Nanobody variants against a BrnT family toxin

The surface this nanobody covers is made mainly of the target's N-terminal strand and a nearby helix with exposed leucines. The target is a BrnT family toxin from Alphaproteobacteria. All structures and effects on binding here are computed predictions, and none is measured.

Target sequence: MDLDWHPAKSDKNLAERGFGFDCAALVFLGPVLAKVDGRADCGEVRVNALGEIDGVVYHVTYTDREEVRWIISARRADRKERRLWLAFLSNS

Starting nanobody: QVQLVETGGGLVQPGGSLRLSCTASGFTFRSYIMNWVRQAPGKGLEWLSGILAKYNITRYADSVKGRFTISRDNAKNTLYLQMNSLQPDDTAVYFCARSDLFIGYRGVGGFDYWGQGTQVTVSS

A model of the two together, with the target as the first chain:
């Protein structure tokens, strides 16, 4: 099992948000709060994950295909998501 | 079939260094996220570090960040942990572990195969 992504999407994220998917991938090497995206279409399930890297909480969308987890999008968590993250850590 | 064998443990004085190795067989090592985990006497398992397969990106637990370095040599099917500035509370059995795909809410996704472990003892 490994992580992968489309390089062009990672490059765009780096240009627009200041970090690439190489950074976002680190959330999967620690605790993760995950929820299936309600917009999933036939044959492909998308999952939204919250995870923390050096005090910053990220929201990462992924889909699993065979033995590879594909990062689709990544951004910093908003205020509501950071609250969910803190509650998750308190109850773990 | 799948086997992970840790070596390189031993007795070391505080402030010392050790390098652990984990030799993998029975699977395509270069395609798997690999991890180091330890268990101190009378304590639970503590995840220490992981390394991605394709991109070789690493992450560390706060307890070892700056002192331990994970690396891999895919040609030798070997995972490494360089441990510097060792202290008595680093005394533990150290395991290498292979990540699996399945997520619960538990963070690192769990591990499907483990080595037998190698003992590290830090004592004056």
């Amino acid at each position: 099992m490994d992580l992968d992504w489309h390089p062009a999407k990672s490059d765009k994220n780096l240009a627009e948000r200041g970090f690439g998917f190489d950074c976002a991938a680190l959330v999967f090497l620690g605790p993760v709060l995950a929820k299936v995206d309600g917009r999933a279409d036939c044959g492909e399930v998308r999952v939204n994950a919250l995870g923390e890297i050096d005090g910053v909480v990220y929201h990462v969308t992924y889909t699993d295909r065979e033995e590879v987890r594909w990062i689709i999008s990544a951004r910093r968590a908003d205020r509501k998501e950071r609250r969910l993250w803190l509650a998750f850590l308190s109850n773990s | 079939q799948v086997q992970l064998v840790e070596t390189g443990g031993g007795l070391v004085q505080p402030g010392g260094s050790l390098r652990l190795s984990c030799t993998a067989s029975g699977f395509t090592f270069r395609s798997y996220i690999m991890n180091w985990v330890r268990q101190a006497p009378g304590k639970g398992l503590e995840w220490l570090s992981g390394i991605l397969a394709k991109y070789n990106i690493t992450r560390y637990a706060d307890s070892v960040k700056g002192r331990f370095t994970i690396s891999r040599d895919n040609a030798k099917n070997t995972l490494y942990l360089q441990m510097n500035s060792l202290q008595p509370d680093d005394t533990a059995v150290y395991f290498c572990a292979r990540s699996d795909l399945f997520i619960g809410y538990r963070g690192v996704g769990g591990f499907d195969y483990w080595g037998q472990g190698t003992q590290v003892t830090v004592s004056s």

Numbering runs sequentially along each chain, with no antibody scheme. At the start, the binder's CDR1 and CDR2 loops lie along target Met1 to Trp5, CDR2 also covers target Leu26 and Leu29, and CDR3 reaches target Met1 and Arg69. Each variant is made from the baseline, the best design so far, and compared with it.

The first variant changes binder tyrosine 32 to phenylalanine in CDR1, where the tyrosine grazes target Met1 and Glu67. Versus the baseline, it is predicted to bind about equally well, and it is not kept. Phe32 still brushes Met1, which suggests that the hydroxyl contributes little.

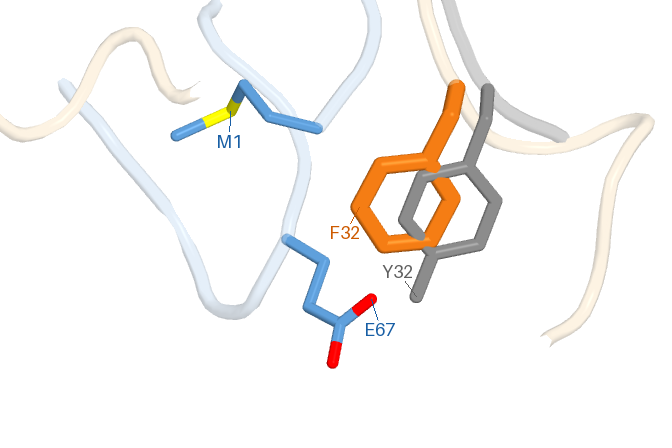
Tyrosine 32 to phenylalanine, with the old side chain in gray, the new one in orange, and target Met1 and Glu67 in blue. Dashes in these pictures mark polar contacts in a single prediction; a bond that most other predictions lack is treated as absent in the text.

In CDR2, binder tyrosine 55 to isoleucine replaces a residue that hydrogen-bonds to target Asp4 and rests against Asp4 and Trp5. On this prediction, the substitution would make binding far weaker. No reliable bound arrangement emerges, so new contacts cannot be read. A short aliphatic side chain probably cannot stand in for the ring and its hydroxyl. Tyr55 stays.

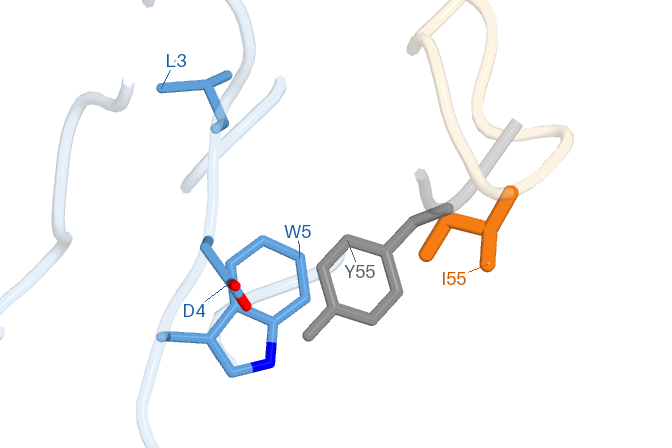
Tyrosine 55 to isoleucine, laid onto the earlier design's pose, with target Leu3, Asp4 and Trp5.

Binder tyrosine 32 to histidine returns to the ring that skims target Met1 and Glu67. What this does to modelled binding is strengthen it, and the variant becomes the baseline. His32 hydrogen-bonds to the backbone of Met1, and binder Tyr55 gains a hydrogen bond to the backbone of target Trp5. The likely advantage is a polar ring nitrogen, which both tyrosine and phenylalanine lack.

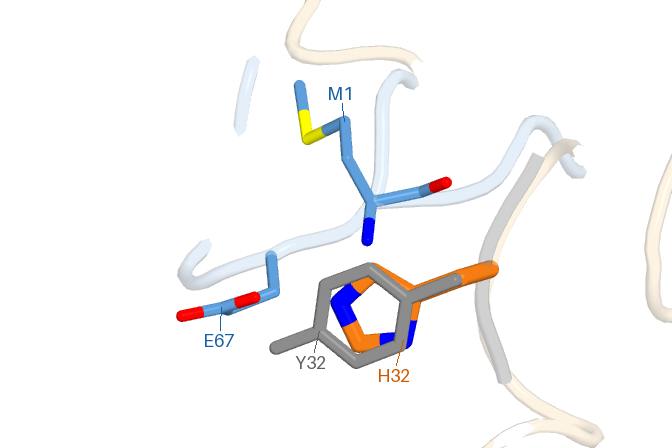
Tyrosine 32 to histidine, with target Met1 and Glu67.

Binder alanine 53 to asparagine alters a CDR2 residue that sits against target Asp2 and hydrogen-bonds to it through its own backbone. The computed consequence is that binding worsens sharply. The binder can no longer be placed with confidence, perhaps because a larger side chain does not fit so close to the strand. Ala53 is retained.

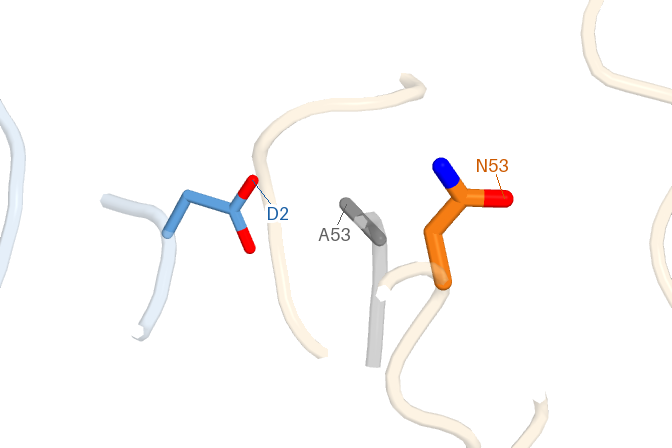
Alanine 53 to asparagine, beside target Asp2.

Binder glycine 50 to arginine puts a long, charged side chain where CDR2 only just reaches target Leu29. Predicted affinity is greatly decreased relative to the baseline, and glycine remains. The complex is too uncertain to inspect, but crowding and a charge beside a hydrophobic patch are plausible causes.

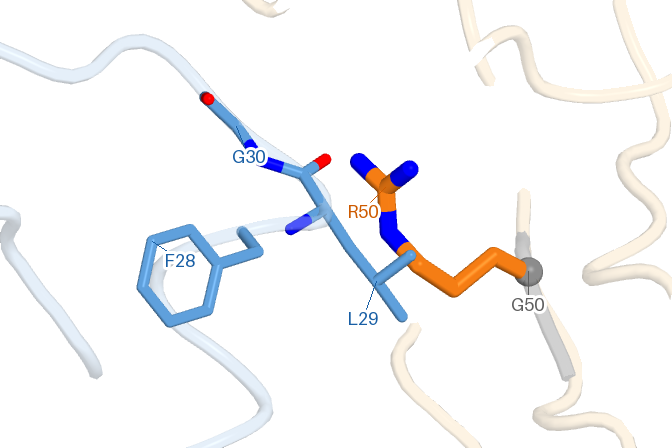
Glycine 50 to arginine, laid onto the earlier design's pose, with target Phe28, Leu29 and Gly30.

Binder threonine 58 to alanine trims a CDR2 residue in marginal contact with target Leu26. The predicted binding outlook is positive, and Ala58 joins the baseline. Its contact with Leu26 is just as faint. Elsewhere, binder Ile33 settles against target Leu29, while binder Ile57 leaves target Trp5. These shifts do not clearly explain the gain.

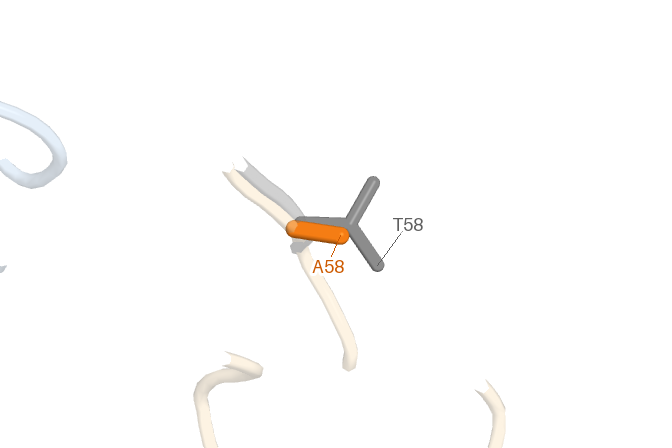
Threonine 58 to alanine, with no target residue close enough to be drawn.

In CDR3, binder phenylalanine 102 to arginine replaces a ring that lightly brushes target Met1 and Asp64. Versus the baseline, the variant is predicted to bind better, and it is carried forward. Arg102 lies against Met1 and binder Leu101 gains contact with target Phe28, although binder Ile33 lets go of target Leu29. Arginine may suit this acidic neighbourhood, but no salt bridge appears, so closer CDR3 packing is at least as plausible a reason.

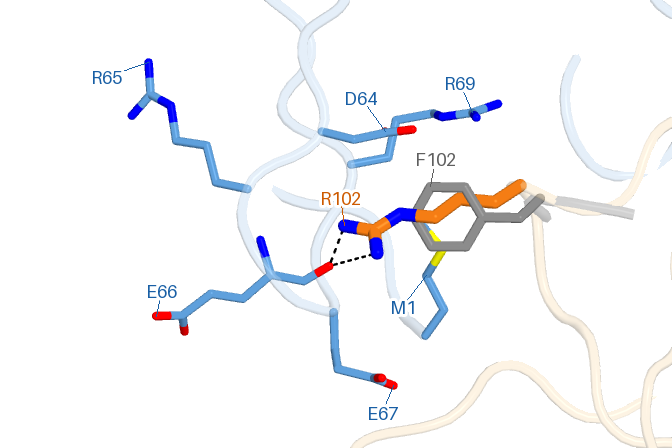
Phenylalanine 102 to arginine, with target Met1, Asp64, Arg65, Glu66, Glu67 and Arg69.

Binder glycine 50 to alanine adds a methyl group at the fringe of target Leu29. On this prediction, it would make binding weaker, so the baseline stands. Ala50 does press against Leu29, but binder Ile57 loses target Leu26, and binder Tyr105 loses target Gly30 and Pro31. Taken with the arginine result, this suggests that even a small side chain here holds the neighbouring surfaces apart.

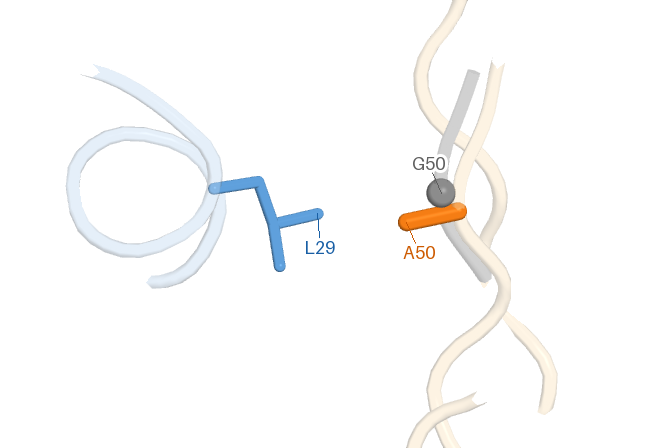
Glycine 50 to alanine, beside target Leu29.

Binder arginine 59 to leucine changes a CDR2 residue that hydrogen-bonds to the backbones of target Leu26 and Glu52 and lies across target Leu26 and Leu29. Its effect on modelled binding is to weaken it greatly, and arginine is kept. Leu59 preserves the packing on both leucines but loses the hydrogen bonds. The polar tip of the arginine therefore seems to supply what hydrophobic contact alone cannot.

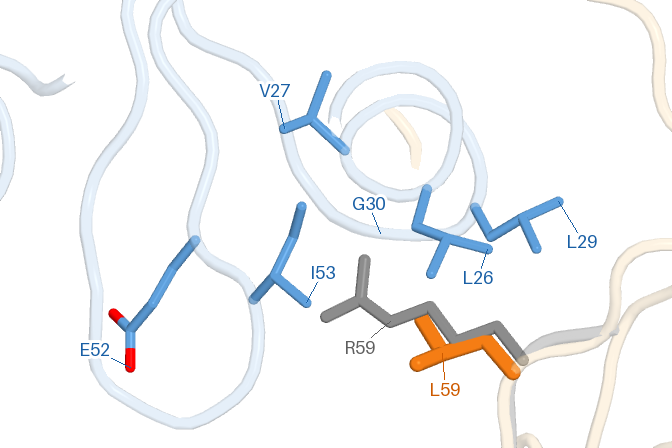
Arginine 59 to leucine, with target Leu26, Val27, Leu29, Gly30, Glu52 and Ile53.

Binder lysine 54 to glycine removes a CDR2 side chain that leans on target Asp4 and forms a salt bridge with it. The lysine's backbone also hydrogen-bonds to target Asp2. The computed consequence is much poorer binding, and the variant is set aside. No dependable pose is found. Loss of the charge pair and a more flexible loop could both contribute.

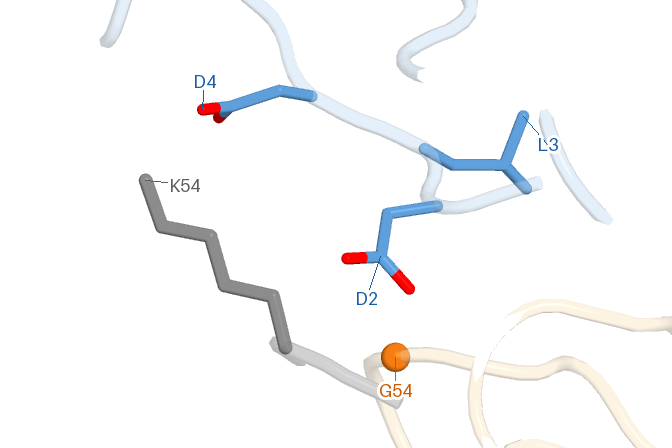
Lysine 54 to glycine, with target Asp2, Leu3 and Asp4.

Binder aspartate 100 to phenylalanine changes a CDR3 residue that hardly meets target Met1. Expected affinity falls far below that of the baseline, so Asp100 stays. Phe100 makes no consistent target contact. Its neighbour Leu101 comes away from target Leu3 and Phe28, and the backbone hydrogen bond to target Arg69 passes from Leu101 to binder Arg102. The aspartate may help shape the loop so that Leu101 can seat.

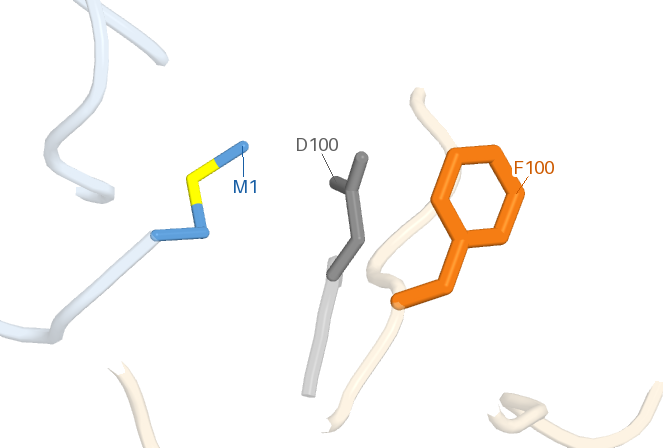
Aspartate 100 to phenylalanine, near target Met1.

Binder lysine 54 to serine puts a small polar group in place of the salt bridge partner of target Asp4. The predicted binding outlook is strongly negative, and the baseline is unchanged. Ser54 keeps the backbone hydrogen bond to target Asp2 and also bonds to it through its side chain. However, the Asp4 contacts vanish, as does the bond from binder Tyr55 to the backbone of target Trp5. Extra bonding to Asp2 apparently does not compensate.

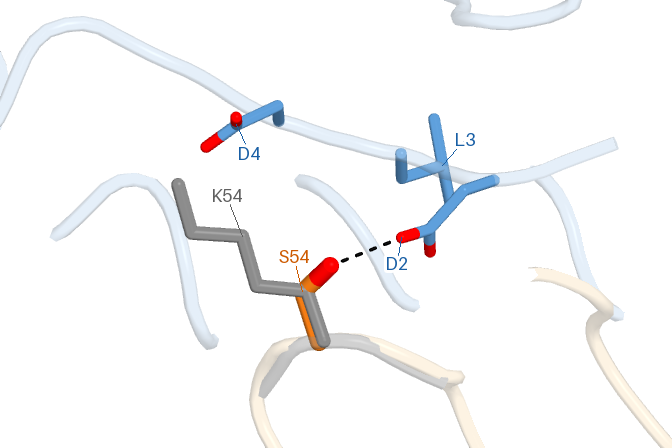
Lysine 54 to serine, with target Asp2, Leu3 and Asp4.

Binder lysine 54 to histidine sets a mostly neutral ring where lysine pairs with target Asp4. Versus the baseline, this variant is predicted to bind far worse, and lysine remains. His54 hydrogen-bonds to target Asp2 but makes no salt bridge. Binder Ala53 loses its bond to Asp2, and binder Tyr55 its bond to target Trp5. Every replacement tried here removes a long, positive side chain, which is probably what the site needs.

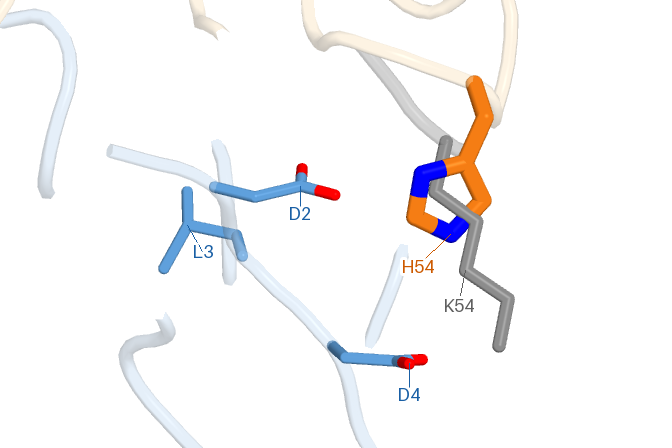
Lysine 54 to histidine, with target Asp2, Leu3 and Asp4.

Binder tyrosine 105 to glycine takes away a CDR3 ring that covers target Gly30 and Pro31. What this does to computed binding is leave it about as it is, and the substitution is not adopted. Gly105 only grazes target Pro31 and Val32. Binder Ile33 now meets target Leu29 and binder Arg106 meets target Phe88, which may offset the missing ring.

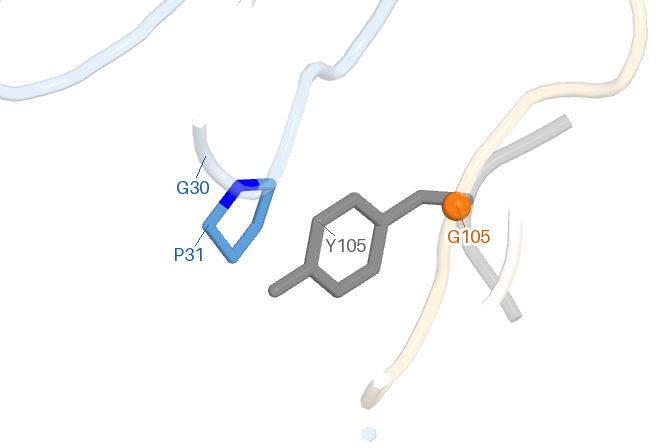
Tyrosine 105 to glycine, with target Gly30 and Pro31.

Binder isoleucine 33 to leucine moves a branch point in CDR1. The isoleucine shares a backbone-to-backbone hydrogen bond with target Met1 and fits against target Asp2 and Leu3. The predicted consequence is that binding worsens, so Ile33 is kept. Leu33 holds the backbone bond but trades the strand packing for target Leu29, and binder Ile57 loses target Leu26. Shape seems to matter here beyond hydrophobicity.

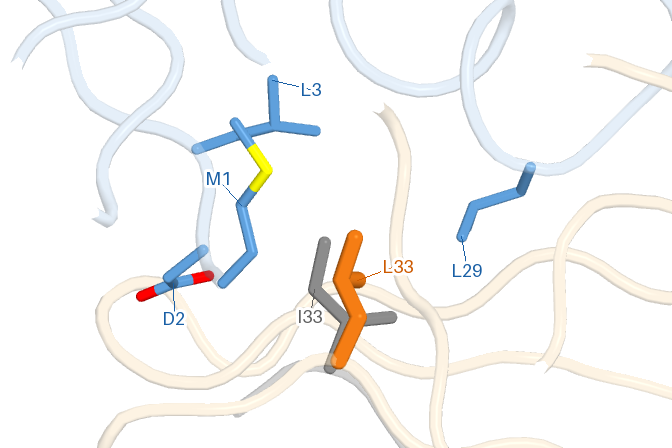
Isoleucine 33 to leucine, with target Met1, Asp2, Leu3 and Leu29.

Binder leucine 101 to tryptophan enlarges a CDR3 residue that sits among target Met1, Leu3, Phe28 and Arg69, with its backbone hydrogen-bonded to Arg69. Modelled affinity is decreased relative to the baseline, and leucine stays. Trp101 retains only Met1, while binder Ile57, Arg102 and Tyr105 lose their packing against target Leu26, Met1 and Gly30, respectively. The indole is probably too bulky for the space.

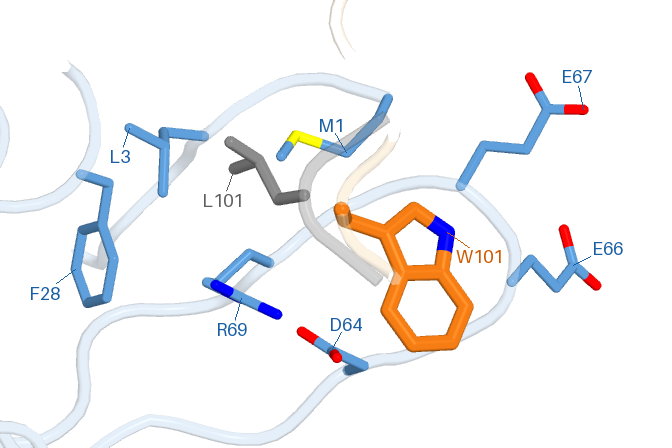
Leucine 101 to tryptophan, with surrounding target residues including Met1, Leu3, Phe28 and Arg69.

The best design overall carries tyrosine 32 to histidine, threonine 58 to alanine and phenylalanine 102 to arginine. It is predicted to bind far better than the start, and its interface is modelled with confidence.

Final nanobody: QVQLVETGGGLVQPGGSLRLSCTASGFTFRSHIMNWVRQAPGKGLEWLSGILAKYNIARYADSVKGRFTISRDNAKNTLYLQMNSLQPDDTAVYFCARSDLRIGYRGVGGFDYWGQGTQVTVSS

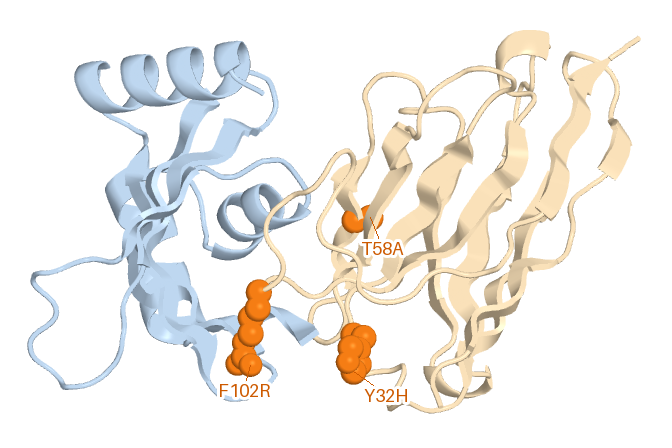
The whole final complex, with the target in pale blue, the binder in pale orange and the side chains that differ from the start as orange spheres.

The predictions favor a binder that follows the target's N-terminal strand closely. That means histidine at binder position 32 for the backbone of target Met1, isoleucine at 33 against target Asp2 and Leu3, and a small alanine at 53. Lysine at 54 pairs with target Asp4, and tyrosine at 55 engages both Asp4 and Trp5. Over the target's helix, they favor glycine at 50 and an arginine at 59 that both covers the leucines and bonds to backbone. Alanine is preferred to threonine at 58, for no evident structural reason.

In the binder's CDR3, the predictions favor leucine at 101 for the patch around target Leu3 and Phe28, flanked by aspartate at 100 and arginine at 102, while position 105 tolerates losing its ring. They argue against adding bulk at binder positions 50, 53, 100 or 101, and against giving up the charged or hydrogen-bonding groups at 54, 55 and 59.